# Designing a minibinder for a GNAT family acetyltransferase

The target is a GNAT family acetyltransferase from Adhaeribacter, and the sequence used here may cover only one domain of the protein.

Target sequence: MEINIKKLTVQDSAAVAELTTQLGYQTTGTTTAELISEILDSANHLALVAETGNQVVGWVHAFYAVRLESGRFVEIGGLVVDEKYRGKGIGKILIEAVKQWSRQRQITHLKVRCSTKRLASHQFYLKASFTETKEQKIFGLEL

The starting binder, 67 residues long: MKKVFLYAEDDTSDDPKPVGVVELDDDGDIVNMFFPKPVDGGDLIPVPADSPEEADAKFLEIRKELQ

Predicted starting complex, target first:
Amino acid sequence: MEINIKKLTVQDSAAVAELTTQLGYQTTGTTTAELISEILDSANHLALVAETGNQVVGWVHAFYAVRLESGRFVEIGGLVVDEKYRGKGIGKILIEAVKQWSRQRQITHLKVRCSTKRLASHQFYLKASFTETKEQKIFGLEL
Amino acid sequence: MKKVFLYAEDDTSDDPKPVGVVELDDDGDIVNMFFPKPVDGGDLIPVPADSPEEADAKFLEIRKELQ
Repeated sequence: MEINIKKLTVQDSAAVAELTTQLGYQTTGTTTAELISEILDSANHLALVAETGNQVVGWVHAFYAVRLESGRFVEIGGLVVDEKYRGKGIGKILIEAVKQWSRQRQITHLKVRCSTKRLASHQFYLKASFTETKEQKIFGLEL
Repeated sequence: MKKVFLYAEDDTSDDPKPVGVVELDDDGDIVNMFFPKPVDGGDLIPVPADSPEEADAKFLEIRKELQ
């Protein structure tokens, strides 16, 4: 099974939205297209699709971040593999793409945040050589 | 356009071949990555090169130094 990784474009919005709902997020193709457009306008963001044949089977979004307390890093904002294609190394290939993008920018620190309840995702990232560093509470405020 | 060839770190064959290739533009953005087959769980070694033959030679040097 051949895998191609290509830039995510607005033409992928319907497929990306469909895959995103597999994770339990509510989204639409229109909202996804708007977000893709904003991401593509930034040199600090990476968005890619994984394809086999002409079918989108996964996506990844990552971004450069800098924090005064922890320095410069790349964060994986989201990584999705179609449930029918899981266990076939596609998630690892998407992470490899993030690694290459990060290396080109001289960034050697990768981070990802996962819900403490997503045990399968924890095992996936551990197998991809990530180590658990901490748990955090997230507080929001609507304006 | 730059190319980075990806090799399995645990490849011990006499004639190792890349398991994937990355194509980058001048800004370092990914234009394409291609994997002809599924990739196993091992680590991948990136080898920048202008051709597969150059990449193969560079990977053999890297592997020799890791011994």

The site combines the target's N-terminal strand, including I3 and I5, with a helix that presents K92, I93, E96, A97 and, further along, W101, Q104 and R105. The binder's third strand pairs with that target strand through backbone hydrogen bonds, while neighbouring strands and loops meet the helix.

All structures and binding outcomes here come from computational prediction, not from measurement. Each variant is compared with the parent sequence, meaning the best design so far, which changes only when a variant improves on it.

## F to Y at position 35

Binder F35 pairs its backbone with target I3 and rests against I93. Tyrosine is predicted to make binding weaker. The model finds no reliable pose, perhaps because the added hydroxyl is poorly accommodated in these nonpolar surroundings.

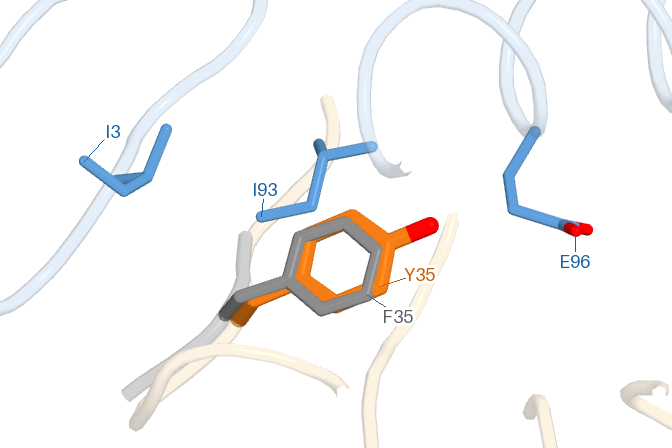
F to Y at position 35 beside I3, I93 and E96, with the old side chain gray, the new one orange and target residues blue. Here and below, any dashes link polar atoms that lie close in one sampled model; the description keeps to bonds found in a majority of the models.

## M to I at position 33, D to W at position 43

Binder M33 pairs with target I5 and packs against I5, E96 and A97, while D43 only grazes K92 and S129. Together, the substitutions are predicted to leave a poorer binder than the parent sequence. The pose becomes uncertain. Branched isoleucine may fit less well than flexible methionine, but the bulky tryptophan could equally be responsible.

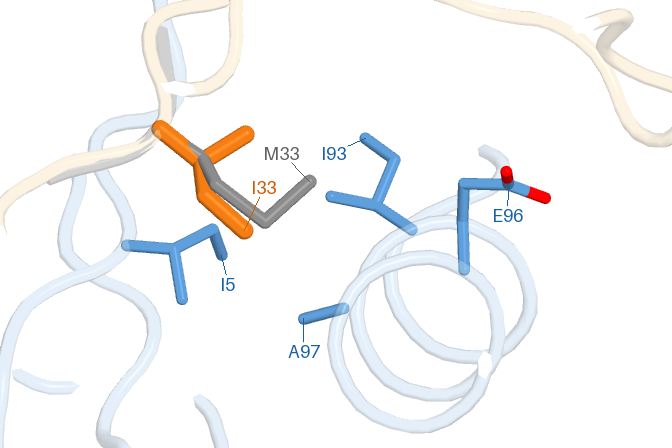
M to I at position 33, with target I5, I93, E96 and A97.

## P to A at position 46

Binder P46, in the fourth strand, lies against target R103. The modelled effect of alanine is to reduce binding. No dependable pose emerges, and the loss of proline's ring or its backbone restraint may be why.

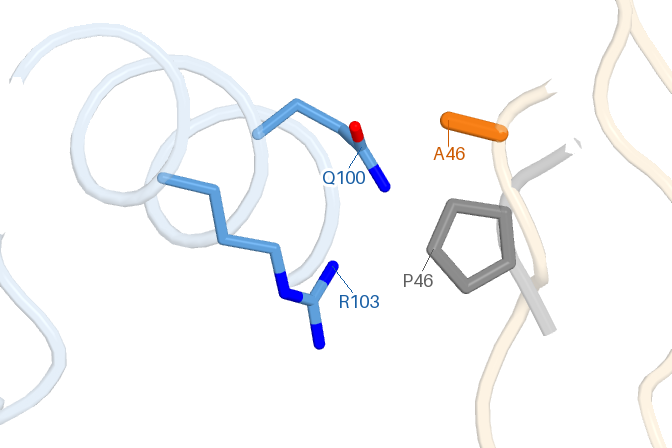
P to A at position 46, with target Q100 and R103.

## F to L at position 35

Leucine replaces the binder's aromatic ring next to target I3 and I93. This variant is expected to bind more weakly than the parent sequence. It cannot be placed with confidence, which suggests that hydrophobicity alone is insufficient and the ring's size or flatness matters.

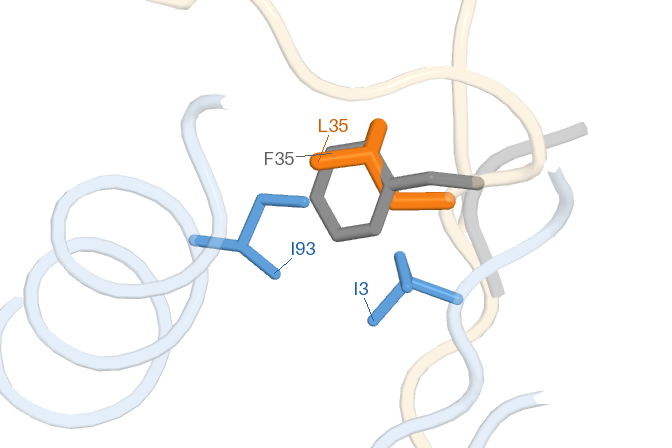
F to L at position 35, with target I3 and I93.

## G to L at position 42

Binder G42 sits in a loop and hydrogen-bonds through its backbone to target K92. Leucine makes predicted binding weaker. The docking is left in doubt, possibly because the loop needs a backbone shape that glycine adopts more easily.

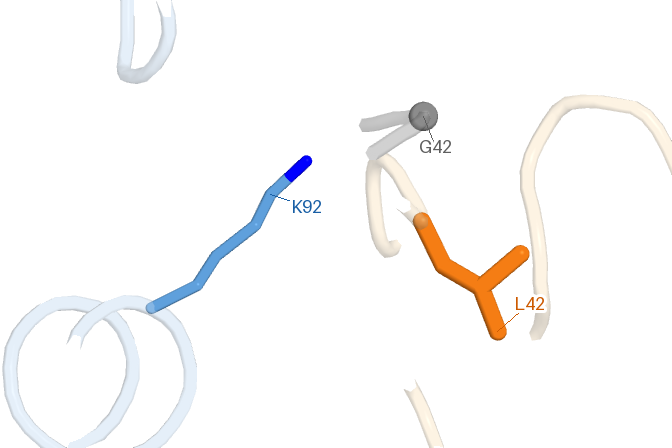
G to L at position 42, with target K92.

## P to V at position 46

Valine takes the place of the binder proline that touches target R103. The prediction is a far poorer binder, again without a trustworthy pose. Since neither alanine nor valine serves, proline's particular geometry probably contributes more than a small nonpolar surface.

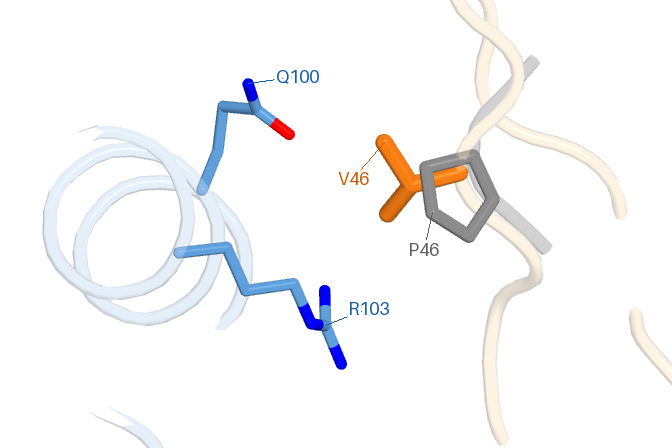
P to V at position 46, with target Q100 and R103.

## F to Y at position 34, V to L at position 39

Binder F34 lies against target E2, and V39, in a loop, touches I93. The computed effect of the pair is a large improvement in binding. Y34 keeps its packing and adds a hydrogen bond to E2, while the longer L39 reaches both K92 and I93. Either gain could matter, and this variant cannot separate them. Both substitutions enter the parent sequence.

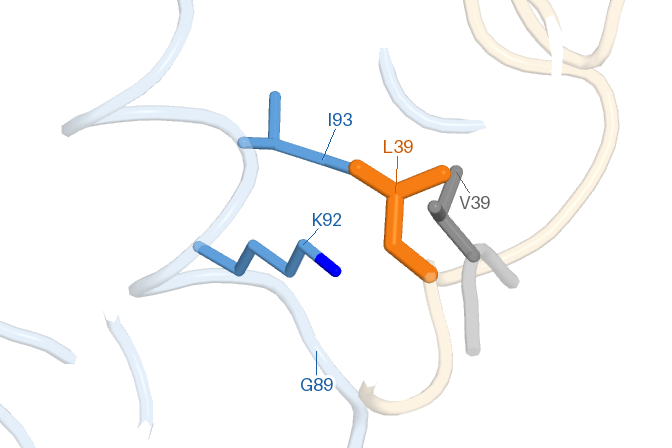
V to L at position 39, with target G89, K92 and I93.

## G to A at position 41

Binder G41 makes only glancing contact with target K92. With alanine, the design is predicted to bind more weakly than the parent sequence. The contact remains marginal and does not explain the loss, though reduced loop flexibility might.

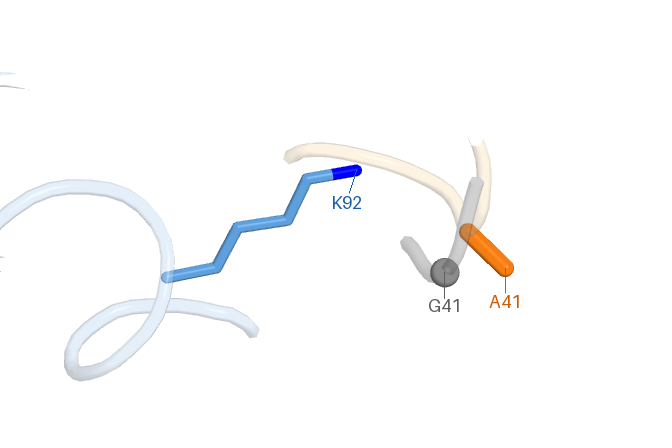
G to A at position 41, with target K92.

## L to R at position 24, Y to F at position 34

Binder L24 packs against target Q104, and Y34 hydrogen-bonds to E2. These substitutions make modelled binding much weaker. R24 keeps the Q104 contact and bonds to the backbone of Q100, but F34 has no hydroxyl to offer E2. Binder D29 also loses its bond to W101, and I30 its contact with A97. The blame cannot be assigned to one substitution.

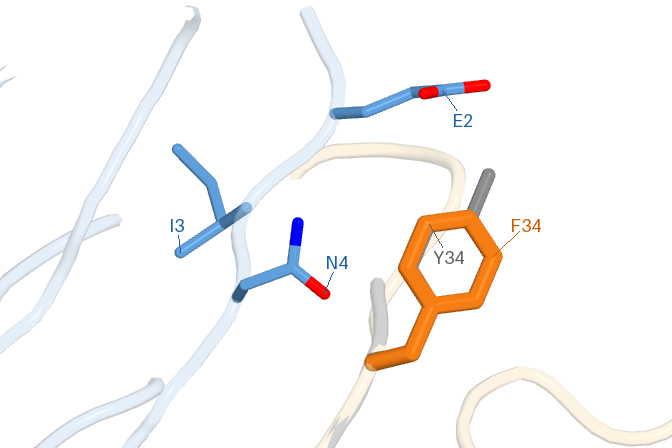
Y to F at position 34, with target E2, I3 and N4.

## L to I at position 44

Binder L44, in the fourth strand, rests against target E96. Isoleucine is predicted to give a better binder. It still touches E96, while binder P38 gains contact with G89 and the backbone of G41 bonds to K92. Binder L6 and M33 lose their E96 contacts. Isoleucine suits strands and may seat the neighbouring loop more favorably. I44 is carried forward.

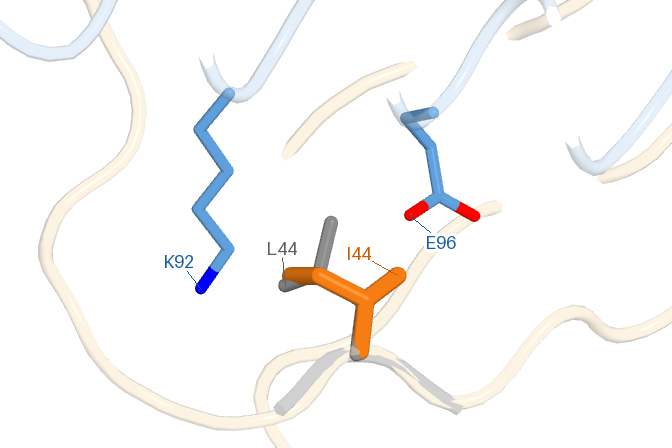
L to I at position 44, with target K92 and E96.

## L to F at position 24

Phenylalanine replaces the binder leucine lying against target Q104. Its computed effect is to reduce binding. The ring touches both Q100 and Q104, and binder L6 now meets Q100 too. These additions do not account for the decline, a reminder that more contact need not mean a better fit.

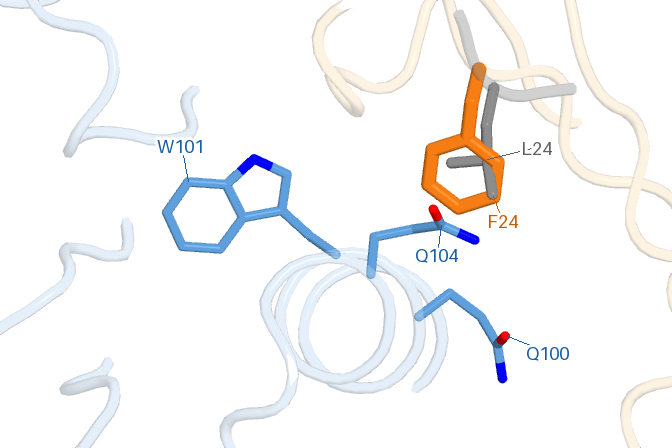
L to F at position 24, with target Q100, W101 and Q104.

## I to V at position 30

Binder I30 reaches from a loop to target L48 and A97. With valine, the design is expected to bind far more weakly. V30 retains L48 but touches W101 instead of A97. Removing a single carbon probably leaves this hydrophobic patch underfilled.

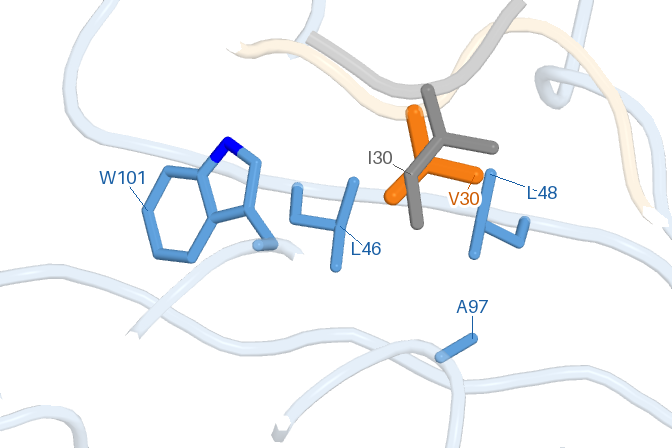
I to V at position 30, with target L46, L48, A97 and W101.

## D to Y at position 29

Binder D29 hydrogen-bonds to target W101 and forms a salt bridge with R105. Tyrosine makes predicted binding weaker. It packs against target K7 and L46 and bonds to the backbone of A47, which apparently fails to compensate for the carboxylate's two lost partners.

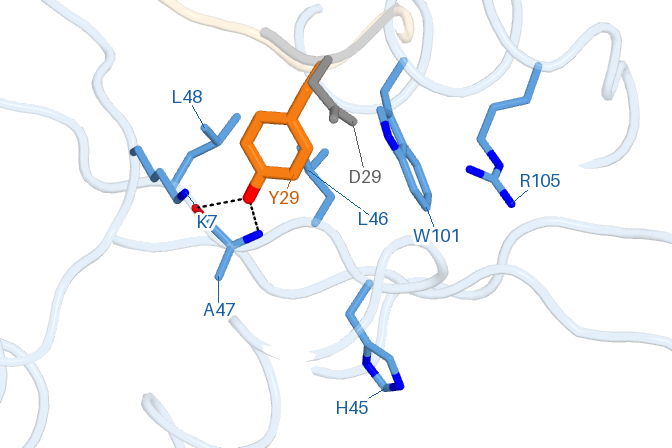
D to Y at position 29, with target residues including K7, L46, A47, W101 and R105.

## L to D at position 39

Binder L39 lies across target K92 and I93. Aspartate is predicted to leave binding about the same. D39 exchanges that packing for a salt bridge with K92. Binder P38 shifts from M1 and G89 to I3 and I93, M33 regains E96, and D40 loses its backbone bond to K92. Gains and losses seem to balance, and the parent sequence keeps leucine.

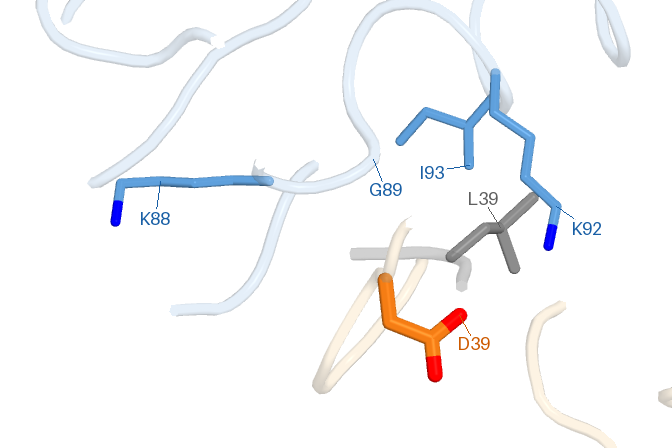
L to D at position 39, with target K88, G89, K92 and I93.

## F to H at position 35

Histidine replaces the binder phenylalanine that pairs with target I3 and touches I93. The modelled result is a large reduction in binding. Both contacts survive, and binder M33 gains one with E96, so the likely cost is a smaller, polar ring among isoleucines. As with tyrosine and leucine, a different shape or polarity appears unwelcome.

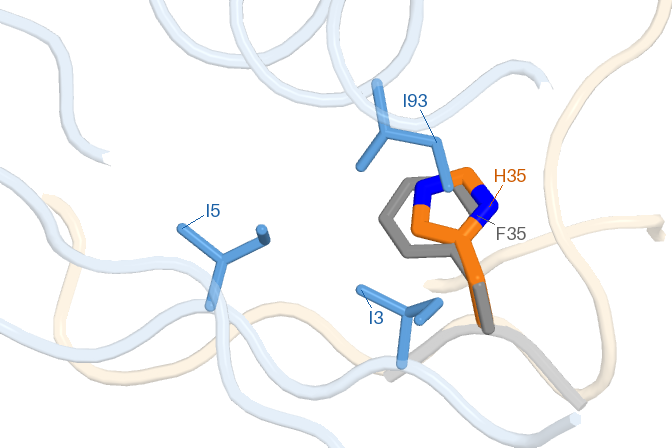
F to H at position 35, with target I3, I5 and I93.

## N to S at position 32

Binder N32, in the third strand, just brushes target N4 and I5. With serine, the design is predicted to bind more strongly than the parent sequence. S32 only skims I5, so contacts offer no clear explanation, although a smaller side chain might ease strand pairing. The substitution is kept.

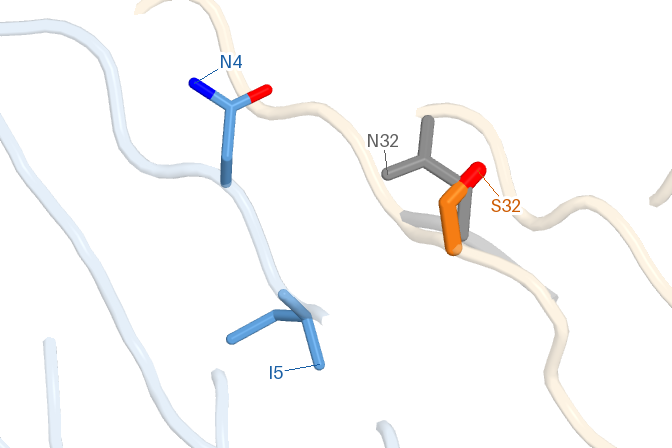
N to S at position 32, with target N4 and I5.

## D to N at position 27, P to R at position 36

Binder D27 lies at the fringe of target R105, and P36 scarcely meets M1 and E2. The pair makes computed binding weaker. Both new residues remain peripheral, leaving the cause unclear. Losing a negative charge near R105 or losing proline's rigidity could each contribute.

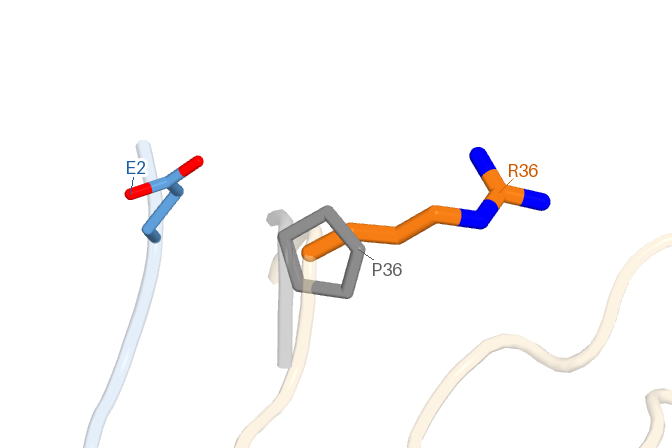
P to R at position 36, with target E2.

## I to R at position 44

Binder I44 packs against target E96. Arginine is predicted to leave a far poorer binder. It forms a salt bridge with E96, and binder L6, I30 and L39 gain packing contacts. However, binder D40 and G41 lose their backbone bonds to K92, and G28 loses its bond to R105. The long side chain probably unsettles the loops at a cost the charge pair cannot repay.

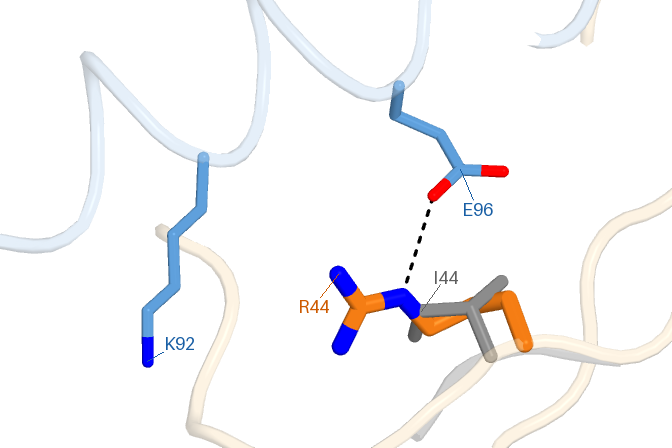
I to R at position 44, with target K92 and E96.

## The best design

The best design carries S32, Y34, L39 and I44. Its modelled interface is confident, and it is predicted to bind far better than the starting binder.

Its sequence: MKKVFLYAEDDTSDDPKPVGVVELDDDGDIVSMYFPKPLDGGDIIPVPADSPEEADAKFLEIRKELQ

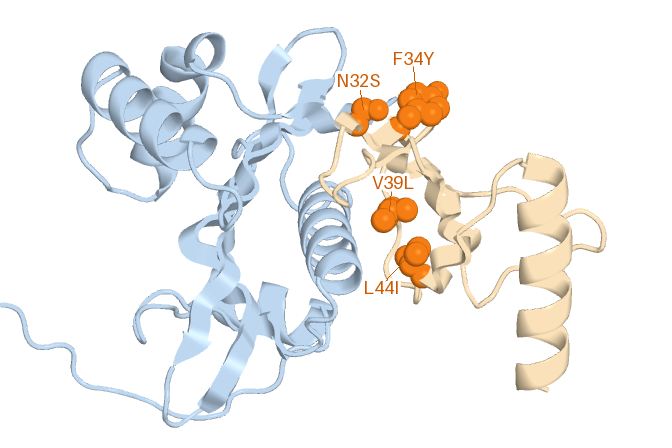
The final complex, with the target pale blue, the binder pale orange and side chains that differ from the start as orange spheres.

## What this target wants

The predictions favor a binder whose positions 33 and 35 pair with the backbone of target I5 and I3. Around that pairing they favor closely fitted nonpolar side chains: phenylalanine at 35 against I93, and isoleucine at 30 against L48 and A97. Methionine at 33 and tyrosine at 34, which bonds to E2, belong to the best design, though neither was tested alone. Serine is preferred to asparagine at 32.

Along the target helix, the predictions favor aspartate at binder position 29 for W101 and R105, leucine at 24 for Q104, isoleucine at 44 for E96 and proline at 46 for R103. Glycines at 41 and 42 suit the loop whose backbone holds K92, while position 39 accepts either leucine packing or an aspartate salt bridge.

They argue against shrinking binder I30, altering the F35 ring, adding side chains at the loop glycines or replacing P46. They also disfavor aromatic residues at 24 and 29, and arginine at 44, despite the new contacts each one makes.